A minibinder against ribosomal protein eL22

The starting design is a 63-residue minibinder that lays two helices against its target, the large ribosomal subunit protein eL22 from Bilateria. All structures and outcomes here are computed predictions, not measurements.

Target: PVPQKKPAAKGGKKKKQVLKFTLDCTHPVEDGIMDAANFEQFLQERIKVNGKAGNLGGGVVTIERSKSKITVTSEVPFSKRYLKYLTKKYLKKNNLRDWLRVVANSKESYELRYFQINQDEEEEEEED

Starting binder: GMSEEEKERELRYAKRRIFYRELEPLRRLKKEVSEEEFNRLRKIFLEELFEAAKEAEEIIYSQ

The predicted pose of the binder on its target:
């Protein structure tokens, strides 16, 4: 028998990259001013994959919630900043934007914190 | 008179003062009542907070 050994073709990085981002909603959820399940559902309905919302790309994006933390896992390119945008949109829809800021506390996580009374810096970091 | 930027800043600060004034009572209430009763009271709290914020906006922008 002749074993066939074919080296993997060079020329493409085809490792499936799994991106994972965490949203920590502990403060507003535990204080009772935000509903984590409602926010999770909002993300399920609004995240677009290939221009379509509502189906999470047929499962290439998944959303899980553990207590007050929401984890978004993606097998396709997915922007952390896009997640921040959607989170701010949720806060505005629910009239919480005046009190809650979205803070990047690591490369792969956000946390919802309350604004201090005289704080304005978060609103000047808006990308769009 | 205040500029539009100053009105926006004052409104943001007023909304936050109102929120912080009411947040600690809400946290205390959560410890003292059943979860069922807290969920009902939370809804009322949020409605009152939103109304107070609207009133502050009207006052600031009428100046």
């Amino acid at each position: 028998p002749v074993p066939q050994k074919k080296p993997a073709a060079k020329g493409g990085k085809k490792k499936k990259q799994v991106l994972k981002f965490t949203l920590d909603c502990t403060h507003p959820v535990e204080d009772g001013i935000m509903d984590a399940a409602n926010f999770e559902q909002f993300l399920q309905e609004r995240i677009k994959v290939n221009g379509k919302a509502g189906n999470l790309g047929g499962g290439v994006v998944t959303i899980e919630r553990s207590k007050s933390k929401i984890t978004v896992t993606s097998e396709v390119p997915f922007s952390k900043r896009y997640l921040k945008y959607l989170t701010k949109k949720y806060l505005k829809k629910n009239n919480l934007r005046d009190w809650l800021r979205v803070v990047a506390n690591s490369k792969e996580s956000y946390e919802l914190r309350y604004f201090q009374i005289n704080q304005d810096e978060e609103e000047e970091e808006e990308e769009d | 008179g205040m500029s539009e930027e100053e009105k926006e800043r004052e409104l943001r600060y007023a909304k936050r003062r109102i929120f912080y004034r009411e947040l600690e009572p809400l946290r205390r209430l959560k410890k003292e009542v059943s979860e069922e009763e807290f969920n009902r009271l939370r809804k009322i709290f949020l409605e009152e907070l939103f109304e107070a914020a609207k009133e502050a906006e009207e006052i600031i922008y009428s100046q």

The first helix runs from the target's F115 and I117, past W99 and Y114, to E30 and D31. The second covers the target's G32, I33, N95 and W99. Mutations always refer to the binder.

Trial 1 makes Y20V and F50W. Y20 packs against target F115 and I117 and hydrogen-bonds to the F115 backbone, while F50 rests on target N95 and W99. The variant is predicted to bind less avidly than the starting design. No reliable pose emerges. Valine cannot supply that hydrogen bond and tryptophan may be too bulky, so either could be responsible.

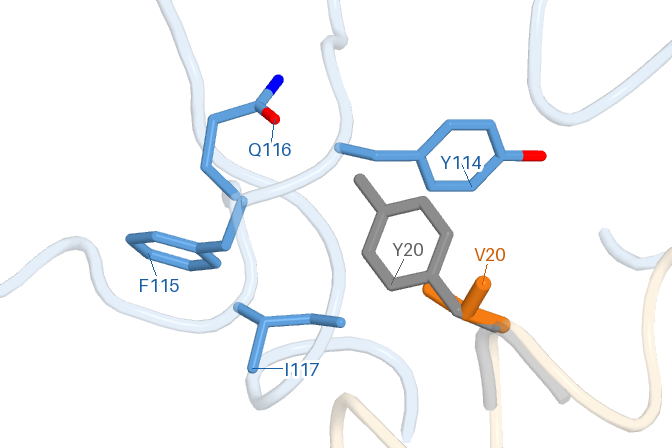
Y20V near target F115 and I117, with the old side chain gray, the new one orange and target residues blue. The close-ups each come from a single predicted structure, whose polar contacts are dashed; the discussion ignores those that don't recur across predictions.

Trial 2 makes R16L and P25A. R16 lies against target F115 and I117 and hydrogen-bonds to the backbone of D98, I117 and Q119; P25 has no steady contact. Predicted affinity improves greatly, and both mutations are carried forward. L16 keeps the packing without the hydrogen bonds. Binder R42 gains a salt bridge to target D35, F50 reaches target L96 and A53 meets target W99, while binder Y13 and R17 lose contacts. Leucine plausibly suits the greasy patch and alanine may regularize the helix, but their contributions cannot be separated.

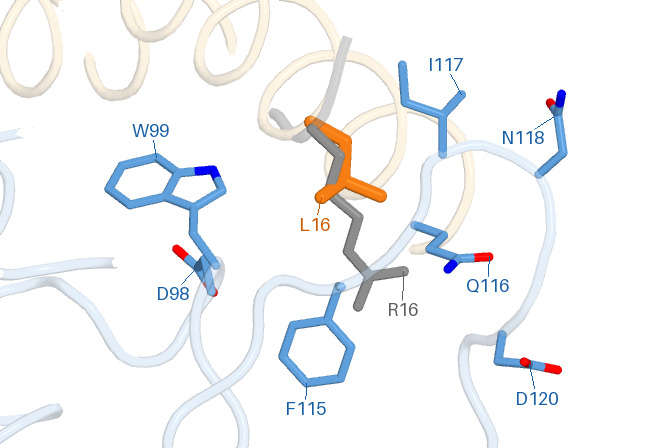
R16L beside target F115 and I117.

Trial 3 combines R12V, Y13N, L46R and L49E. R12 and Y13 only graze target F115 and I117, whereas L46 packs on target I33 and L49 on W99. Should the binder carry these mutations, its affinity is expected to fall sharply. The model cannot place it confidently, perhaps because charges now face hydrophobic side chains.

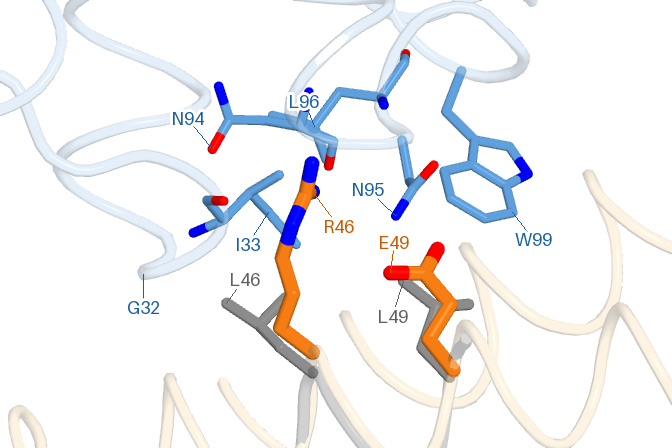
L46R and L49E, laid onto the earlier design's pose, near target I33 and W99.

Trial 4 makes L16R and L49D, replacing leucines that cover target F115 and I117, and W99, respectively. The model estimates that binding is greatly diminished. R16 again hydrogen-bonds to the target backbone, but D49 leaves W99, and binder K15 loses its hold on target D98 and W99. New polar contacts, including a salt bridge from binder R12 to target D120, apparently cannot compensate.

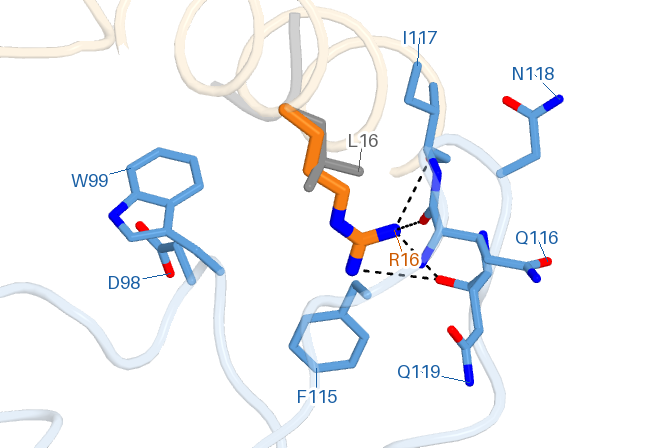
L16R near target F115, Q116, I117 and Q119.

Trial 5 combines F19L, Y20I, F38N and R42H. F19 sits among target I33, W99 and Y114, Y20 bonds to the target's F115 backbone, and F38 and R42 cover target G32, with R42 also pairing with D35. This binder is predicted to stick far worse than the best design so far. It has no dependable pose, probably because several supports go at once.

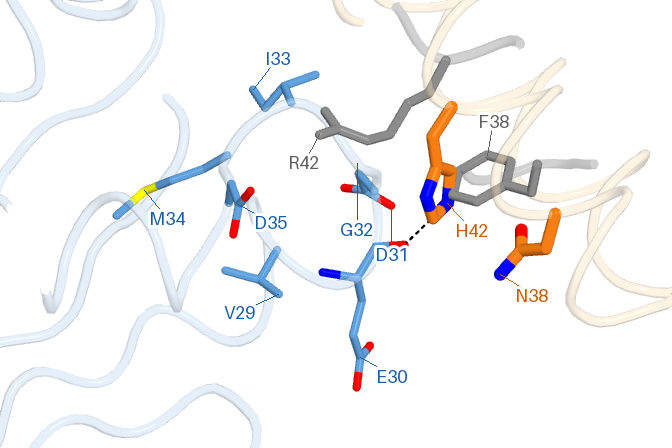
R42H and F38N near target D31, G32 and D35.

Trial 6 makes R17Q and R28E, at positions with no steady target contact. With these introduced, predicted affinity holds about steady, and neither is kept. The new residues also stay clear of the target, which may explain why the charge changes matter little.

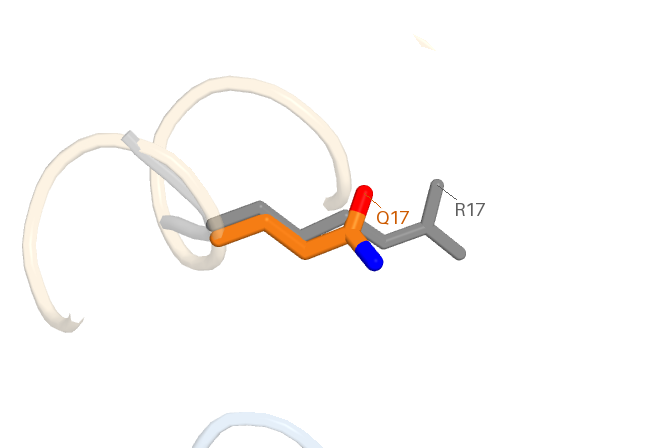
R17Q, with no target residue close enough to be drawn.

Trial 7 combines R17V, E24A, K43L and E51R, again at positions without steady contact. The variant is predicted to bind more avidly than the best design so far, and all four mutations are carried forward. V17 brushes target I117 and binder Y13 now packs against it, while the other three remain off the target. These small changes do not clearly explain the gain.

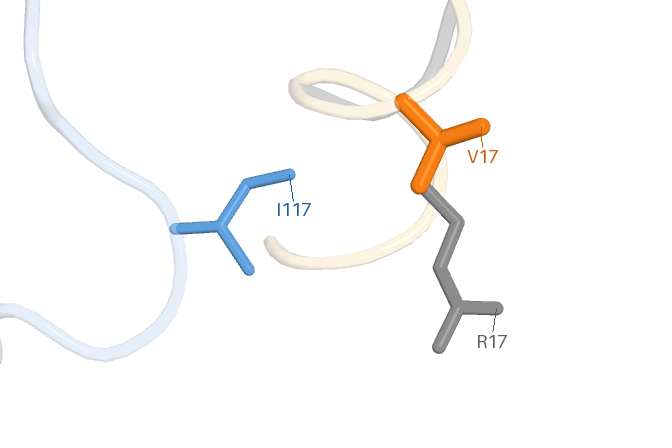
R17V beside target I117.

Trial 8 combines L16Y, L26Y, K30E and R42Y. L16 covers target F115 and I117, L26 grazes D31 and I33, K30 bonds to the E30 backbone, and R42 holds G32 and D35. Predicted affinity declines steeply. With no trustworthy pose, we can only suspect crowding by the tyrosines, or repulsion where glutamate faces an acidic stretch.

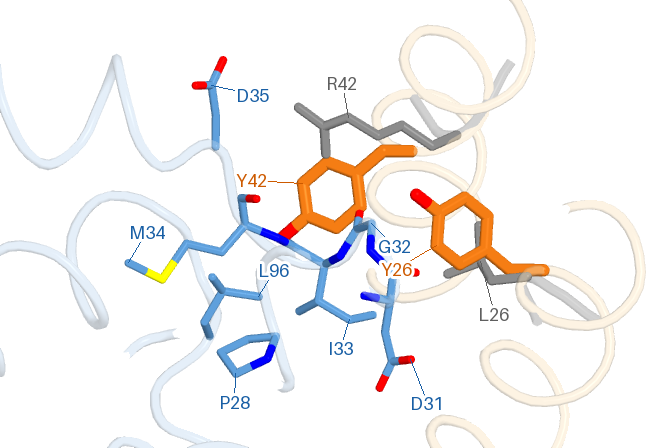
R42Y and L26Y, laid onto the earlier design's pose, near target D31, G32, I33 and D35.

Trial 9 combines F19Y, K30N, L49I and F50H. F19, L49 and F50 surround target W99, and K30 bonds to the target's E30 backbone. With this set, affinity is expected to drop a long way. The pose becomes uncertain. Tyrosine and histidine keep rings but add polar atoms, which this hydrophobic cluster may tolerate poorly.

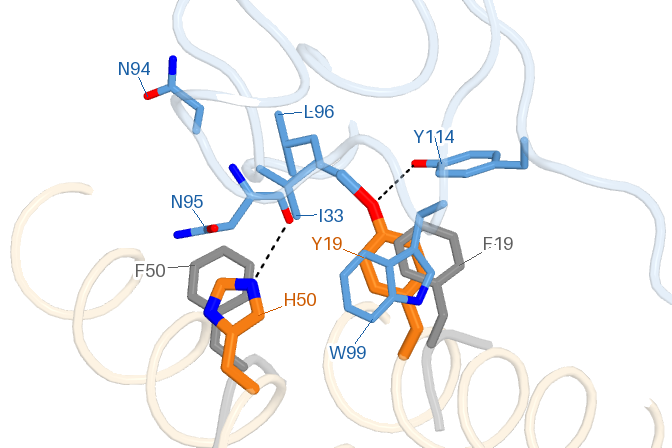
F50H and F19Y around target I33, L96, W99 and Y114.

Trial 10 combines L16E, F19L, L26A and A53G. L16 packs on target F115 and I117, F19 and A53 touch W99, and L26 skims D31 and I33. The model estimates a large loss of binding. It finds no convincing pose; each mutation removes nonpolar surface, and glycine may also loosen the helix.

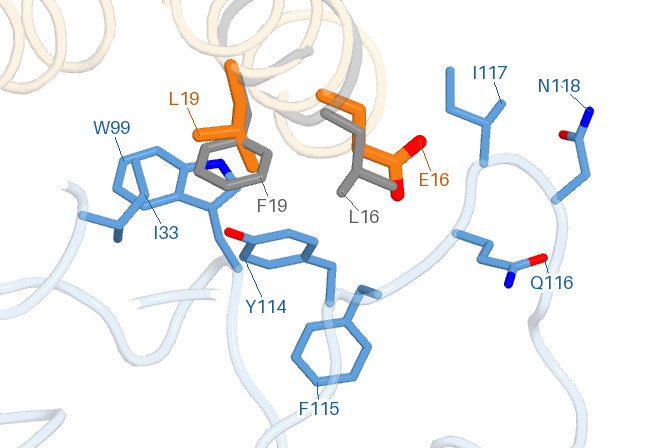
F19L and L16E, laid onto the earlier design's pose, near target W99, Y114, F115 and I117.

Trial 11 makes L16I and R42N. L16 rests on target F115 and I117, while R42 bonds to the G32 backbone and pairs with D35. This binder is predicted to stick much worse than the best design so far. I16 keeps its packing partners and N42 keeps the backbone bond, but the salt bridge disappears, and binder L23, R27 and F50 lose some packing. The missing charge is a plausible cause, though isoleucine's branching could contribute.

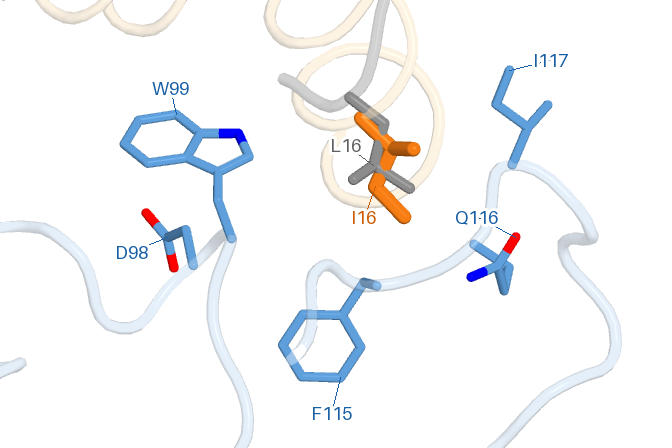
L16I against target F115 and I117.

Trial 12 makes L49Q and F50M. Both original residues touch target W99, and F50 also meets N95 and L96. With these introduced, computed affinity falls sharply. Q49 still reaches W99, but M50 retains only N95, and binder K15 slips off W99. A polar amide and a flexible chain seem to cover the tryptophan poorly.

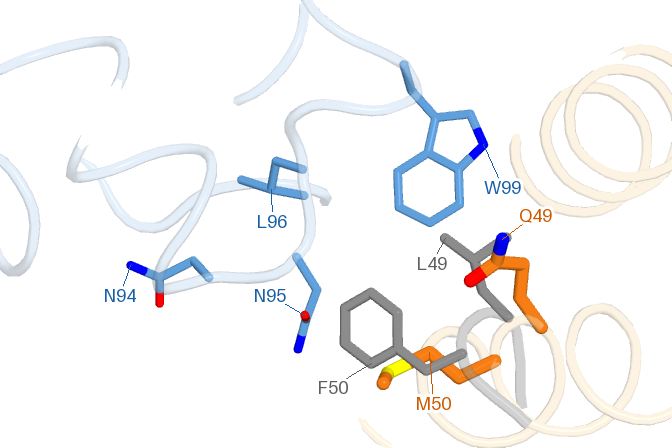
F50M and L49Q near target N95, L96 and W99.

Trial 13 makes F19L and L46W. Both positions pack on target I33, and F19 also touches W99 and Y114. The variant is expected to bind far less avidly than the best design so far. W46 keeps I33 and reaches target L96, but L19 and binder L23 lose I33, and binder F50 loses L96. Added bulk at one position apparently cannot replace the ring at the other.

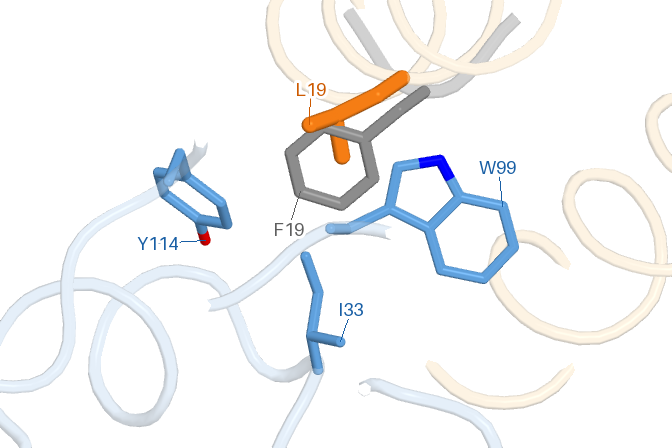
F19L among target I33, W99 and Y114.

Trial 14 makes L26I and L46A. L26 lightly touches target D31 and I33, and L46 packs on I33. Predicted affinity declines greatly. I26 only brushes D31, and A46 loses steady contact. Binder F45 now meets I33 while L23 leaves it, suggesting a less favorable repacking around the gap.

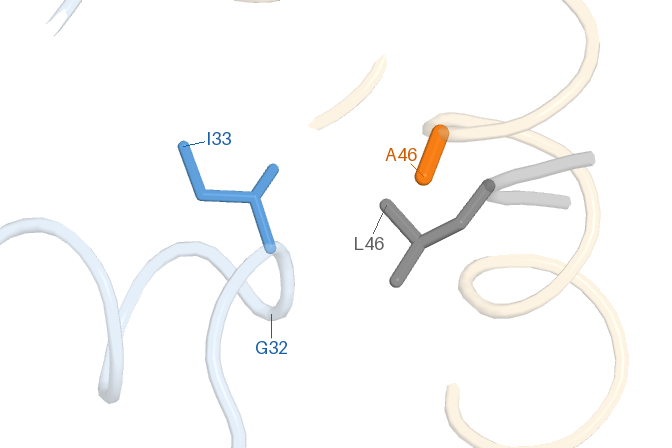
L46A near target G32 and I33.

Trial 15 makes Y13V and F19M. Y13 packs on target I117, and F19 spans I33, W99 and Y114. Should the binder carry both, its affinity is expected to fall substantially. V13 loses contact, and M19, like leucine earlier, keeps the aromatic partners but misses I33, as does binder L23. Phenylalanine's shape may be needed to bridge this site, although losing Y13 could matter too.

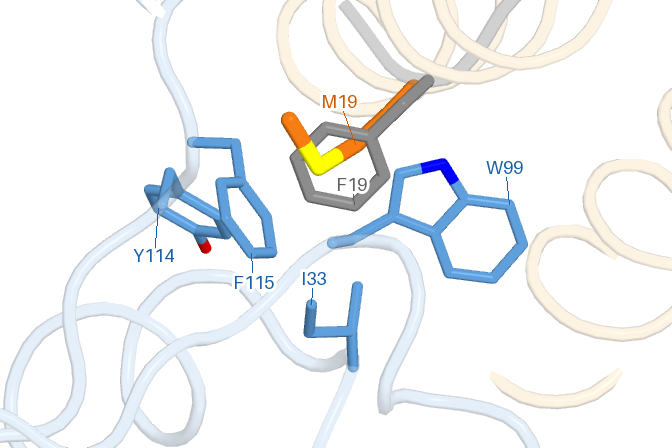
F19M among target I33, W99 and Y114.

Trial 16 combines Y20L, K30R, R42L and F50R. Y20, K30 and R42 hydrogen-bond to the target backbone at F115, E30 and G32, and F50 covers N95, L96 and W99. The model estimates much weaker binding. No pose is credible, perhaps because leucines replace hydrogen-bond donors while a charge enters the hydrophobic cluster.

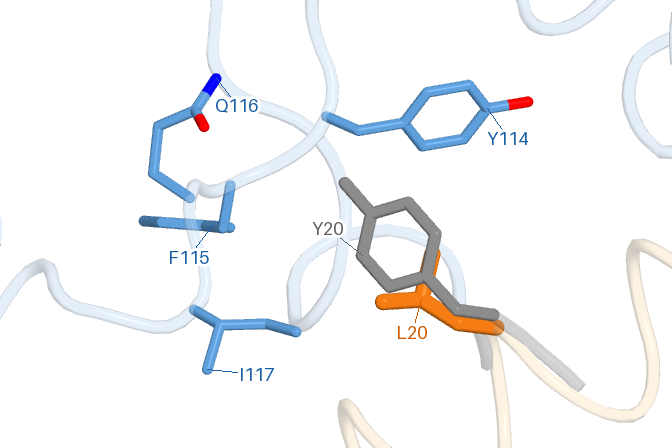
Y20L near target F115 and I117.

Trial 17 combines L16P, R27H, F38L and R42V. L16 packs on target F115 and I117, F38 covers D31 and G32, and the arginines pair with D31 and D35. This binder is predicted to stick far more weakly than the best design so far. Its placement is uncertain. Proline probably disrupts the first helix, and neither histidine nor valine is likely to sustain those salt bridges.

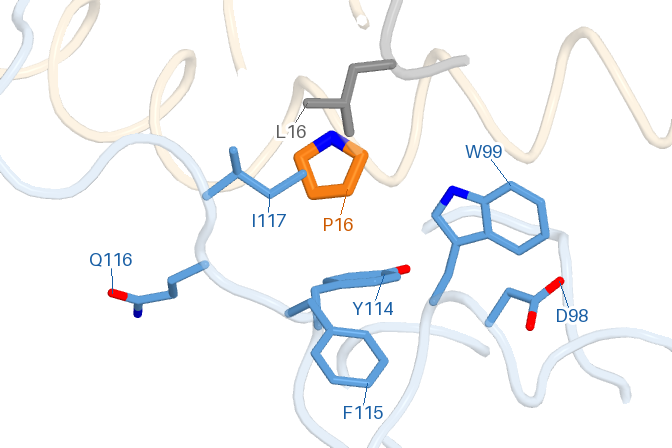
L16P near target F115 and I117.

Trial 18 combines L16R, L43K, F50K and A53V. L16 covers target F115 and I117, F50 and A53 touch W99, and L43 has no steady contact. With these introduced, predicted affinity falls steeply. R16 adds backbone hydrogen bonds and V53 keeps W99, but K50 touches only target N95, and binder R42 loses its salt bridge. As with methionine at position 50, uncovering target L96 and W99 may be costly.

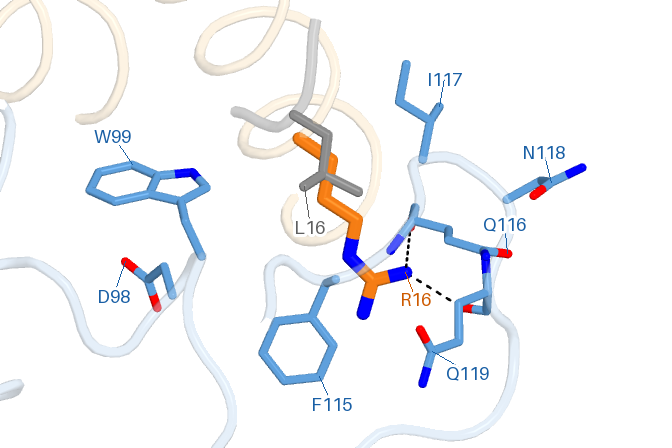
L16R near target F115, Q116, I117 and Q119.

The best design overall comes from trial 7 and carries R16L, R17V, E24A, P25A, K43L and E51R. Its interface is modelled with confidence, and it is predicted to bind far better than the start.

Final binder: GMSEEEKERELRYAKLVIFYRELAALRRLKKEVSEEEFNRLRLIFLEELFRAAKEAEEIIYSQ

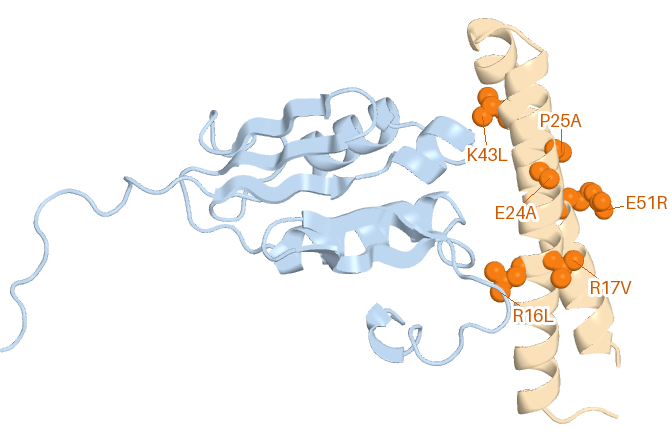
The final complex, with the target pale blue, the binder pale orange and side chains that differ from the start as orange spheres.

The predictions favor a closely fitted hydrophobic center: binder F19 between target I33, W99 and Y114, L23 and L46 on I33, and L49, F50 and a small A53 around W99. Beside it, they favor L16 on target F115 and I117, with Y13 and Y20 packing on I117 and Y20 bonding to the F115 backbone.

At the rim, they favor positive side chains, with binder K15, R27 and R42 pairing with target D98, D31 and D35. Binder K30 bonds to the target's E30 backbone, and F38 covers D31 and G32. They disfavor charged, polar or smaller replacements in the center, proline at position 16 and removal of the rim's salt bridges. Because every trial changes several residues, these preferences are inferred from combinations.